The target is a bacterial protein annotated as a nucleotide modification associated domain-containing protein. Its binding site is made mostly of loops, with a few helical residues, and mixes hydrophobic side chains with polar groups and exposed backbone.

Target sequence: MKIYSYMIDHDFGLAPNPFGPYCTIAVCKPNIRKSKNLKIGDWIIGTGSKSLEKSSGIKCVSKLIYAMKITEIIKLNKYFLDPRFEYKKPNMNGTLMTVFGDNIYFLDESDNWAQLDCAHRNKDGIYNAEHIRKDIGGENALISDLFYYFGQNAPQIPDYLSDVCHTTQGVKFVKPDELATQFVEWLQSNFQKGLQGLPISWTKYEK

The starting design, a 69-residue minibinder: MKINLTKSEIKALKEANKSLDEEMLAISMKWGVTSSDNAPTKEEKKRFFEIIKIAVVISKILKIAESNQ

Modelled complex:
Amino acid sequence: MKIYSYMIDHDFGLAPNPFGPYCTIAVCKPNIRKSKNLKIGDWIIGTGSKSLEKSSGIKCVSKLIYAMKITEIIKLNKYFLDPRFEYKKPNMNGTLMTVFGDNIYFLDESDNWAQLDCAHRNKDGIYNAEHIRKDIGGENALISDLFYYFGQNAPQIPDYLSDVCHTTQGVKFVKPDELATQFVEWLQSNFQKGLQGLPISWTKYEK
Amino acid sequence: MKINLTKSEIKALKEANKSLDEEMLAISMKWGVTSSDNAPTKEEKKRFFEIIKIAVVISKILKIAESNQ
Repeated sequence: MKIYSYMIDHDFGLAPNPFGPYCTIAVCKPNIRKSKNLKIGDWIIGTGSKSLEKSSGIKCVSKLIYAMKITEIIKLNKYFLDPRFEYKKPNMNGTLMTVFGDNIYFLDESDNWAQLDCAHRNKDGIYNAEHIRKDIGGENALISDLFYYFGQNAPQIPDYLSDVCHTTQGVKFVKPDELATQFVEWLQSNFQKGLQGLPISWTKYEK
Repeated sequence: MKINLTKSEIKALKEANKSLDEEMLAISMKWGVTSSDNAPTKEEKKRFFEIIKIAVVISKILKIAESNQ
């Protein structure tokens, strides 16, 4: 079992989207989402960055924002059509929870990729073609029904597990089976599953 | 199709949508809980998905009404 570890620069409940029965990643992180090495049963974890601390005012560097066990990997077009994930589609008249829905990409009648009205756009509200290209290039949505999302309540990762943290841009692949096993044992022994705190970036969100 | 709503009616629908989302979030905070005392009930799980259907209808009405100004 492998762990994919990265620092989170933005935590809006978009990627990961931790609400309801599933934690999902259907935007961002295209290199993780399309990876042929990613298997059912692997974990993805996110830790706080200095950038996220500055934008939010919440100390989160080296703290665990979320961890999710991959339980399904499905193509983005299947994610859009699956009735289980209808609630992941944005509601732009809702609260931040549904404004930041991640189920935004679909194939139109001409088999071209299109994007729903969503918060995943440029500051001026105009969609970003480069973001769309990167997002659909990830091919898959990652689904978890076994996850821990802490957000603003992110716990400190203990020193003996600190090697799970990535300290630069990009993604760290945690390949030692002992370290990965010890991390998951610590996580499952110490915390309740599910949504345990609100997204960090909601503290100073201005739209 | 055209729907004419007053400013007060639009405000009421937006407040209802926000209130429904807050209820959904409260249920979502329970969903990971494994203790029977704190886990969402079958009724709360049903309510979560019922709210989604209601919120979609409200958003559709608002989109039509706001596009008609």

Two binder helices and the loop between them meet three stretches of the target: F19 to P21, E86 to T98, and Q192 to W202. Each mutant is compared with the parent sequence, meaning the best design up to that point. All structures and binding effects here come from computation, and none has been measured.

## Mutant 1: S28M, M29Y

Together, S28M and M29Y in the first helix are predicted to impair binding severely. In the parent sequence, S28 hydrogen bonds to the backbone of target G20, and M29 rests against target L195. The mutant cannot be placed reliably on the target. Methionine lacks serine's hydroxyl and needs more room, a plausible cause, though either substitution could be responsible.

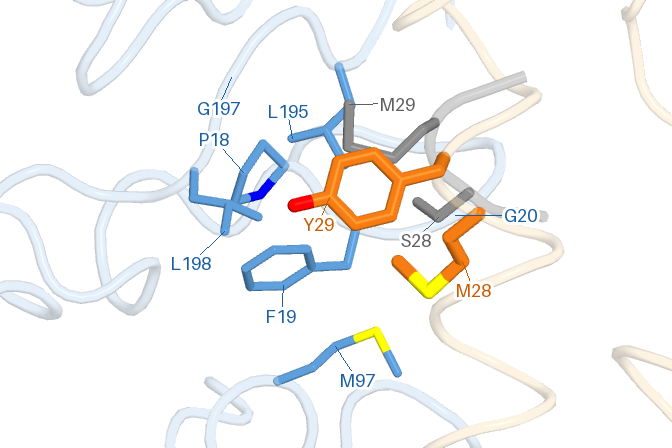
S28M and M29Y near target F19, G20 and L195, with old side chains in gray, new ones in orange and target residues in blue. Only one of the repeated predictions is pictured each time, with dashes for its possible hydrogen bonds; the text follows the consensus of the predictions, so the two can differ.

## Mutant 2: M29F

M29F alone is predicted to improve binding. Where methionine meets only target L195, phenylalanine lies along L195, Q196, G197 and L198. The broad, nonpolar ring probably covers this loop more fully, outweighing a lost hydrogen bond between binder N17 and the backbone of target N93. M29F joins the parent sequence.

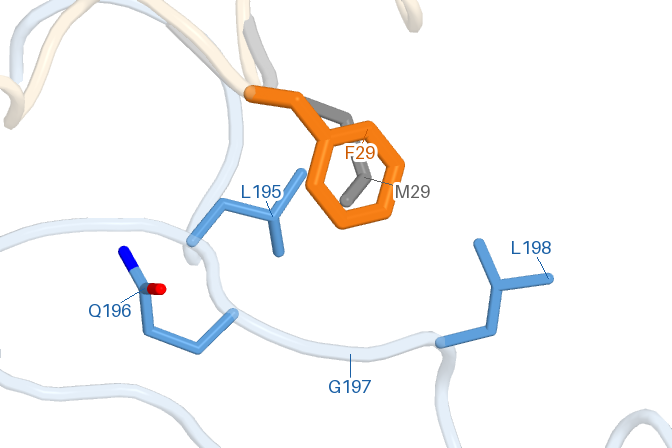
M29F beside target L195, Q196, G197 and L198.

## Mutant 3: L25E, G32S

With L25E and G32S, the design is predicted to bind far worse. L25, on the first helix, sits among target F19, M97 and L198, and glutamate keeps only M97. In the binder's loop, serine adds contacts with target G194 and L195, including a backbone hydrogen bond. A charge in a hydrophobic patch may cost more than those gains repay, and neither substitution is kept.

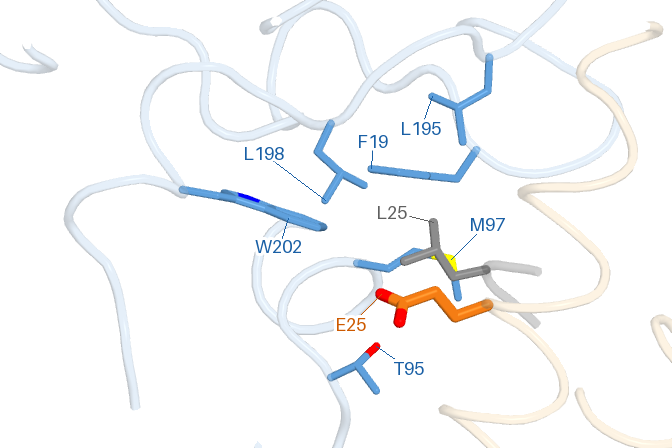
L25E among target F19, M97 and L198.

## Mutant 4: N17Y, D21H, F48H

Combining N17Y, D21H and F48H is predicted to impair binding greatly. In the parent sequence, N17 only grazes the target, but D21 hydrogen bonds to target T95 and T98, and F48 on the second helix leans on target G20 and Y87. No dependable model of the complex emerges. Disturbing a polar anchor and an aromatic contact at once could explain that.

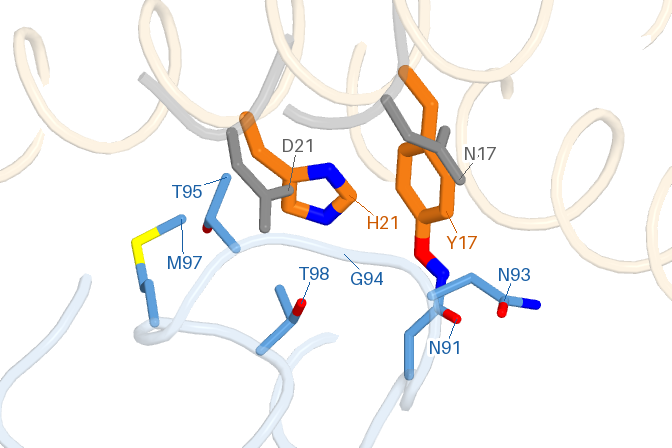
D21H and N17Y near target N91, N93, T95 and T98.

## Mutant 5: F29R

The F29R mutant is predicted to bind worse. Arginine retains target L195 but gives up Q196, G197 and L198, while binder V33 loses touch with target Q192. A flexible, charged side chain seems a poor replacement for a flat ring on this surface, so F29 stays.

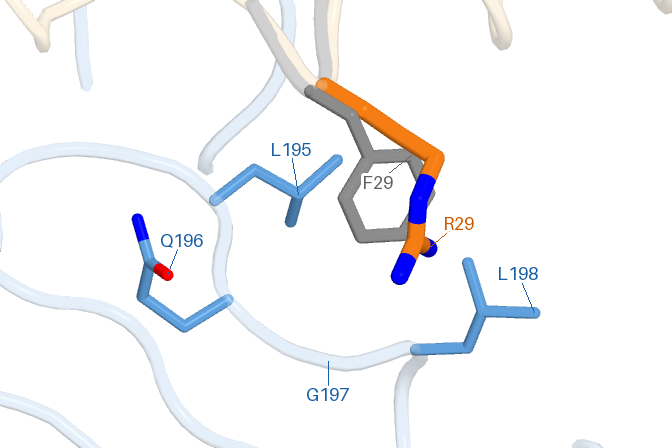
F29R alongside the target loop from L195 to L198.

## Mutant 6: N17Y, L25K, G32D

N17Y, L25K and G32D yield a design predicted to bind much worse. Its position on the target is too uncertain to read new contacts. Since N17 and G32 make only glancing contact in the parent sequence, suspicion falls on putting lysine against hydrophobic target F19, M97 and L198. The bulk added at the other two positions could also matter.

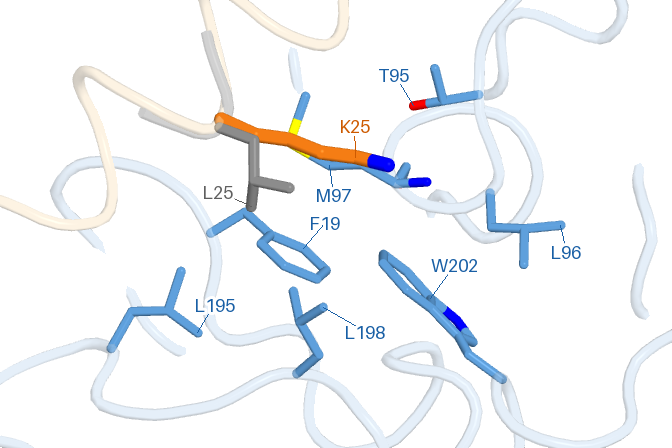
L25K near target F19, M97 and L198, with the mutant overlaid on the earlier design's pose.

## Mutant 7: K18T, D21H, F29H

Three first-helix substitutions, K18T, D21H and F29H, are predicted to impair binding sharply. T18 hardly reaches target T95, which lysine lay against. H21 keeps a hydrogen bond to T95 but loses aspartate's bonds to the T95 backbone and T98. H29 bonds to the backbone of target L195 yet leaves G197 and L198 uncovered. Each position gives something up, so the cost may be shared.

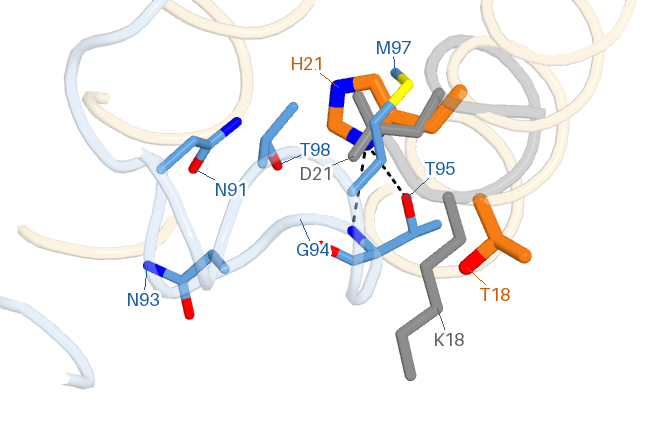
D21H and K18T beside target G94, T95, M97 and T98.

## Mutant 8: W31V, G32T

The loop mutant carrying W31V and G32T is predicted to bind far worse. W31 normally covers target G20 and P21, while G32 skims the target around K193. The mutant has no trustworthy bound arrangement. Valine may be too short to replace the ring, and two beta-branched residues may restrict the loop's shape.

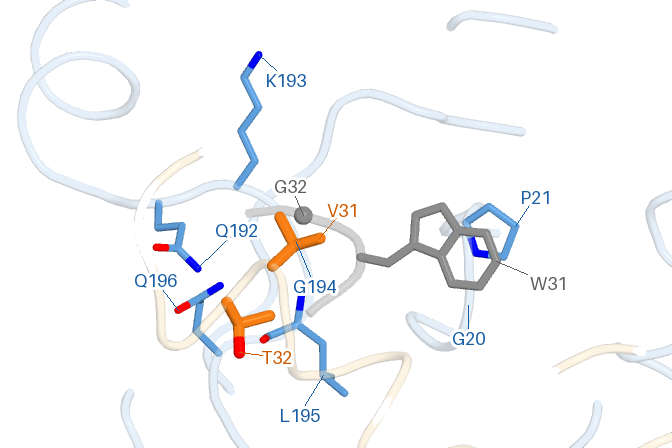
G32T and W31V near target G20, P21 and Q192 to Q196, with the mutant superimposed on the earlier design's pose.

## Mutant 9: K18H, S59Y

Pairing K18H with S59Y is predicted to improve binding. K18 touches only target T95, whereas histidine also meets G94 and hydrogen bonds to the backbone of N93 and G94. On the second helix, Y59 trades serine's hydrogen bond to target N91 for contact along N91, M92 and N93, plus a bond to the M92 backbone. Both helices now engage the same target loop more closely, which likely explains the gain. Both substitutions are carried forward.

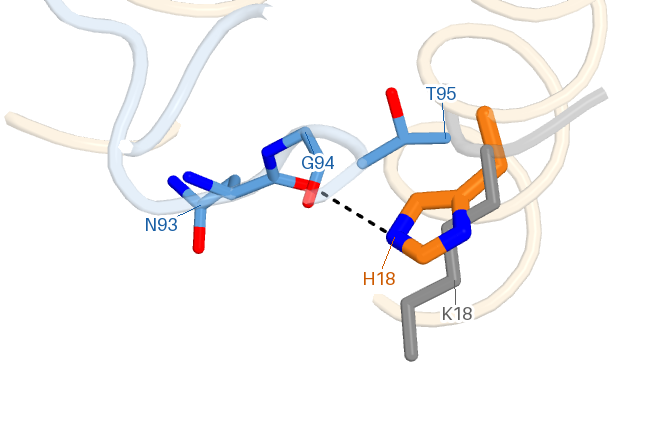
K18H next to target N93, G94 and T95.

## Mutant 10: V33K, V56K, L62A

Adding V33K, V56K and L62A gives a mutant predicted to bind better. In the loop, K33 keeps valine's contact with target Q192 and adds a hydrogen bond to the L195 backbone. On the second helix, K56 forms a salt bridge with target E86, which valine scarcely reached. These polar links may outweigh A62's retreat from target N93 and the loss of H18's hydrogen bonds to N93 and G94. All three enter the parent sequence.

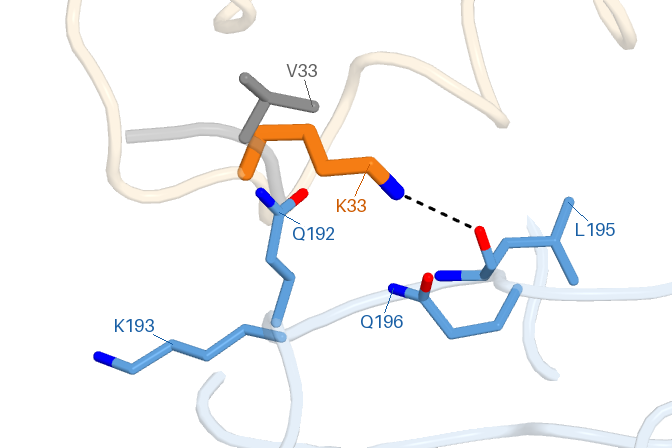
V33K with target Q192, K193, L195 and Q196.

## Mutant 11: W31F, Y59M

W31F with Y59M is predicted to leave binding about the same. Phenylalanine covers target G20 and P21, as tryptophan does. M59 holds on to target N93 but loses N91 and M92, while binder F49 gains contact with target P21. The effects may be small or may cancel, and the parent sequence is unchanged.

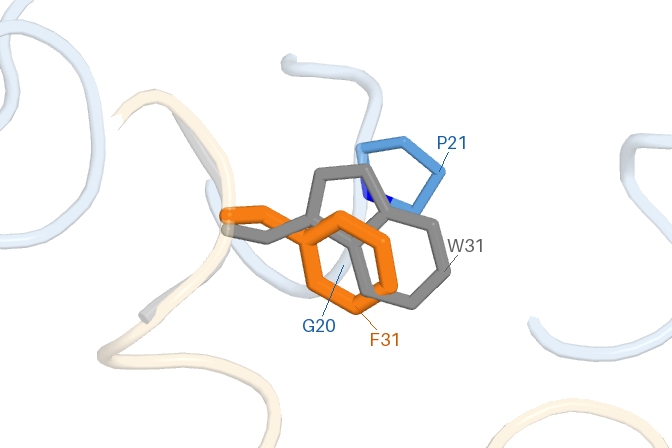
W31F against target G20 and P21.

## Mutant 12: W31F, F49Y, I52V

When W31F comes with F49Y and I52V, the design is predicted to bind better. F31 again sits on target G20 and P21, and position 49 only brushes P21 with either ring. V52, on the second helix, keeps isoleucine's contact with target Y87 and also meets E86. Such modest differences do not clearly explain the gain. The three substitutions are retained together.

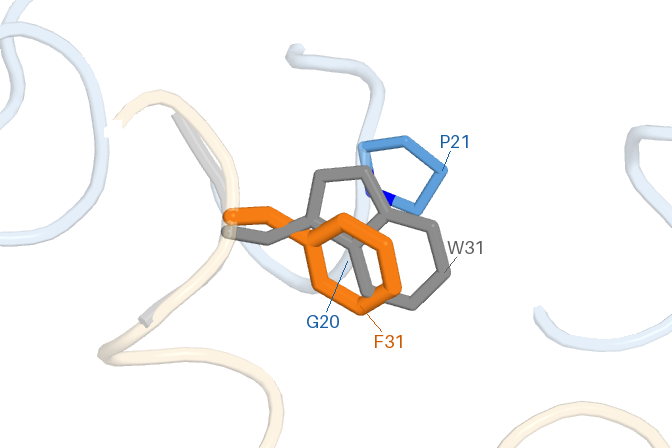
W31F and the neighboring target residues G20 and P21.

## Mutant 13: K14I, F48V, V52M

K14I, F48V and V52M are together predicted to impair binding. Position 14 touches target N93 either way. Valine at 48, however, keeps only target Y87, where phenylalanine also spans G20 and P21, and M52 loses target E86. Thinner packing along the second helix is a reasonable explanation, despite new hydrogen bonds from binder H18.

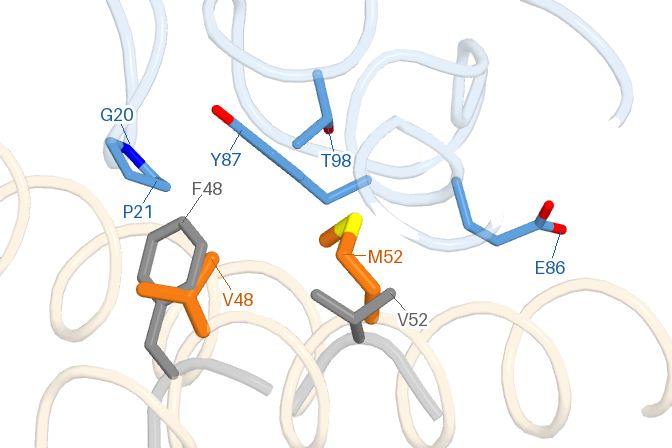
F48V and V52M near target G20, P21, E86 and Y87.

## Mutant 14: H18Y, L25W

The mutant with H18Y and L25W is predicted to bind worse. Y18 stays on target G94 and T95 but loses a backbone-to-backbone hydrogen bond with N93. W25 adds target L195 and W202 to leucine's contacts, yet binder F29 comes off G197 and L198, suggesting that the two rings compete for space. Binder K56 also ends up near target K89, where like charges may repel.

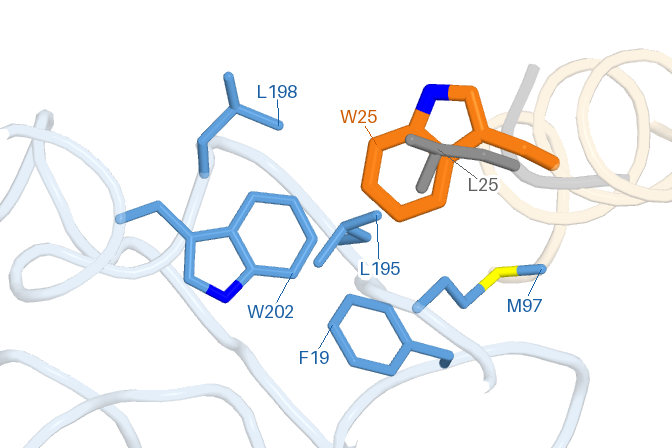
L25W among target F19, M97, L195, L198 and W202.

## Mutant 15: F29L, K33S

Introducing F29L and K33S is predicted to impair binding. Leucine reaches target L195 but not G197 or L198. Serine loses lysine's contact with target Q192 and its hydrogen bonds to the K193 and L195 backbone. Both smaller side chains appear to loosen the hold on the same target loop.

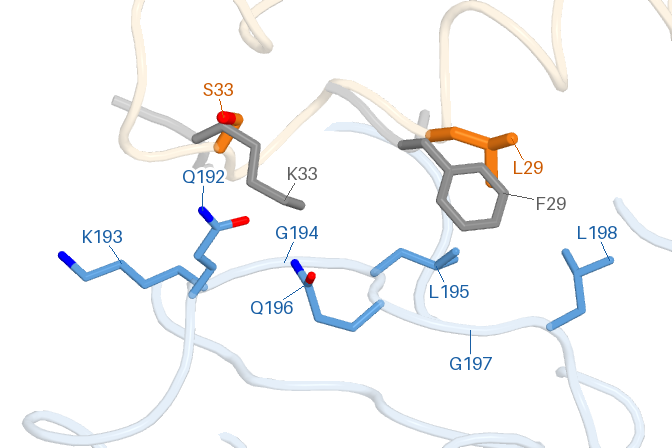
K33S and F29L along target residues Q192 to L198.

## Mutant 16: K14H, S28Y, Y49N

With K14H, S28Y and Y49N, the binder is predicted to bind much worse. H14 still meets target N93, and N49 loses only a faint contact with P21. Y28 exchanges serine's hydrogen bond to target G20 for contact with F19, G20, Y87 and M97, while binder K33 and V52 both lose contacts. The large ring may act as a wedge, touching more of the target while displacing other parts of the binder.

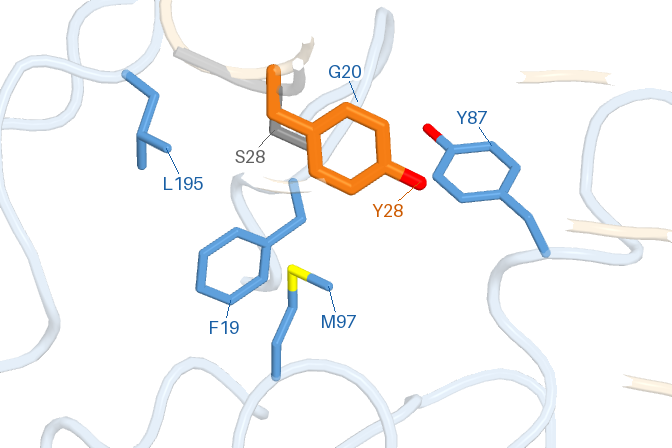
S28Y surrounded by target F19, G20, Y87 and M97.

## Mutant 17: D21N, S28Q, F31T

The set D21N, S28Q and F31T is predicted to impair binding heavily. N21 keeps the hydrogen bond to target T98 but loses those to T95, perhaps because an amide replaces one of aspartate's acceptor oxygens with a donor. Q28 still bonds to the backbone of target G20 and adds contact with F19. T31 leaves G20 and P21 altogether, and nearby binder K33 loses its contacts too. Any of the three substitutions could contribute, and none is kept.

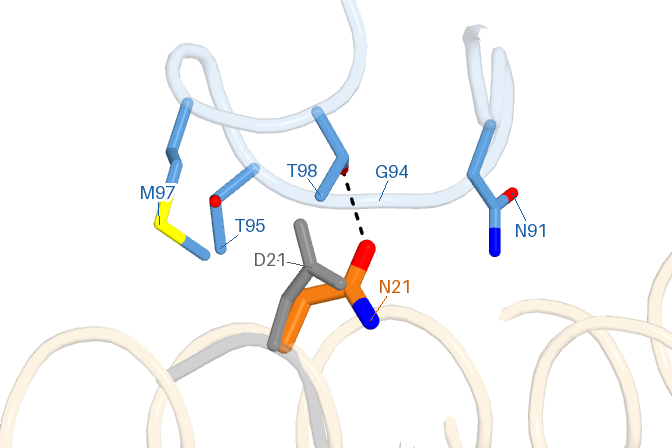
D21N beside target G94, T95 and T98.

## What the target wants

The best design is mutant 12, which is predicted to bind far better than the starting design and has a confidently modelled interface. It carries K18H, M29F, W31F, V33K, F49Y, I52V, V56K, S59Y and L62A.

Final sequence: MKINLTKSEIKALKEANHSLDEEMLAISFKFGKTSSDNAPTKEEKKRFYEIVKIAKVIYKIAKIAESNQ

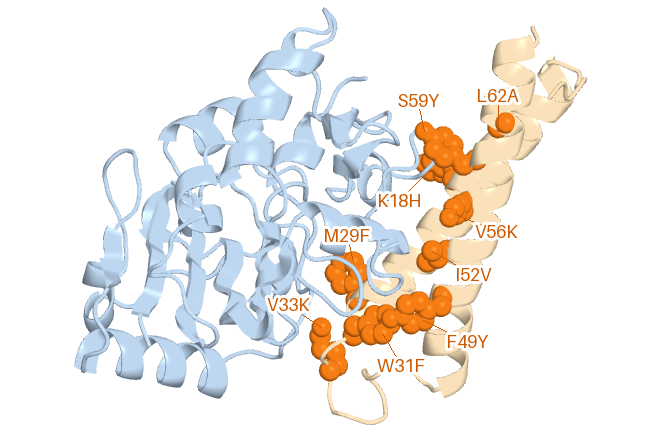
The whole final complex, with the target in pale blue, the binder in pale orange and side chains that differ from the start as orange spheres.

On the binder's first helix, the predictions favor leucine at 25 against target F19, M97 and L198, and phenylalanine at 29 across L195, G197 and L198. Position 29 has the firmest evidence, as the only one changed on its own. The favored polar anchors are aspartate at 21, bonding to target T95 and T98, and a small serine at 28, bonding to the G20 backbone.

Around this core, the better-scoring models place aromatic rings at binder 31 and 48 over target G20 and P21, with F48 and a branched hydrophobic residue at 52 meeting Y87. Histidine at 18 and tyrosine at 59 combine packing with hydrogen bonds along the target loop from N91 to T95. Lysine suits 33, where it reaches target backbone, and 56, where it pairs with target E86.

The predictions disfavor mutants with a charge or tryptophan at 25, larger residues at 28, replacements for D21 or G32, or loss of the ring at 29, 31 or 48. Most of these warnings rest on combined substitutions, so they are tentative for any single position. Extra contacts from one bulky residue are not expected to help if its neighbors lose their hold on the target.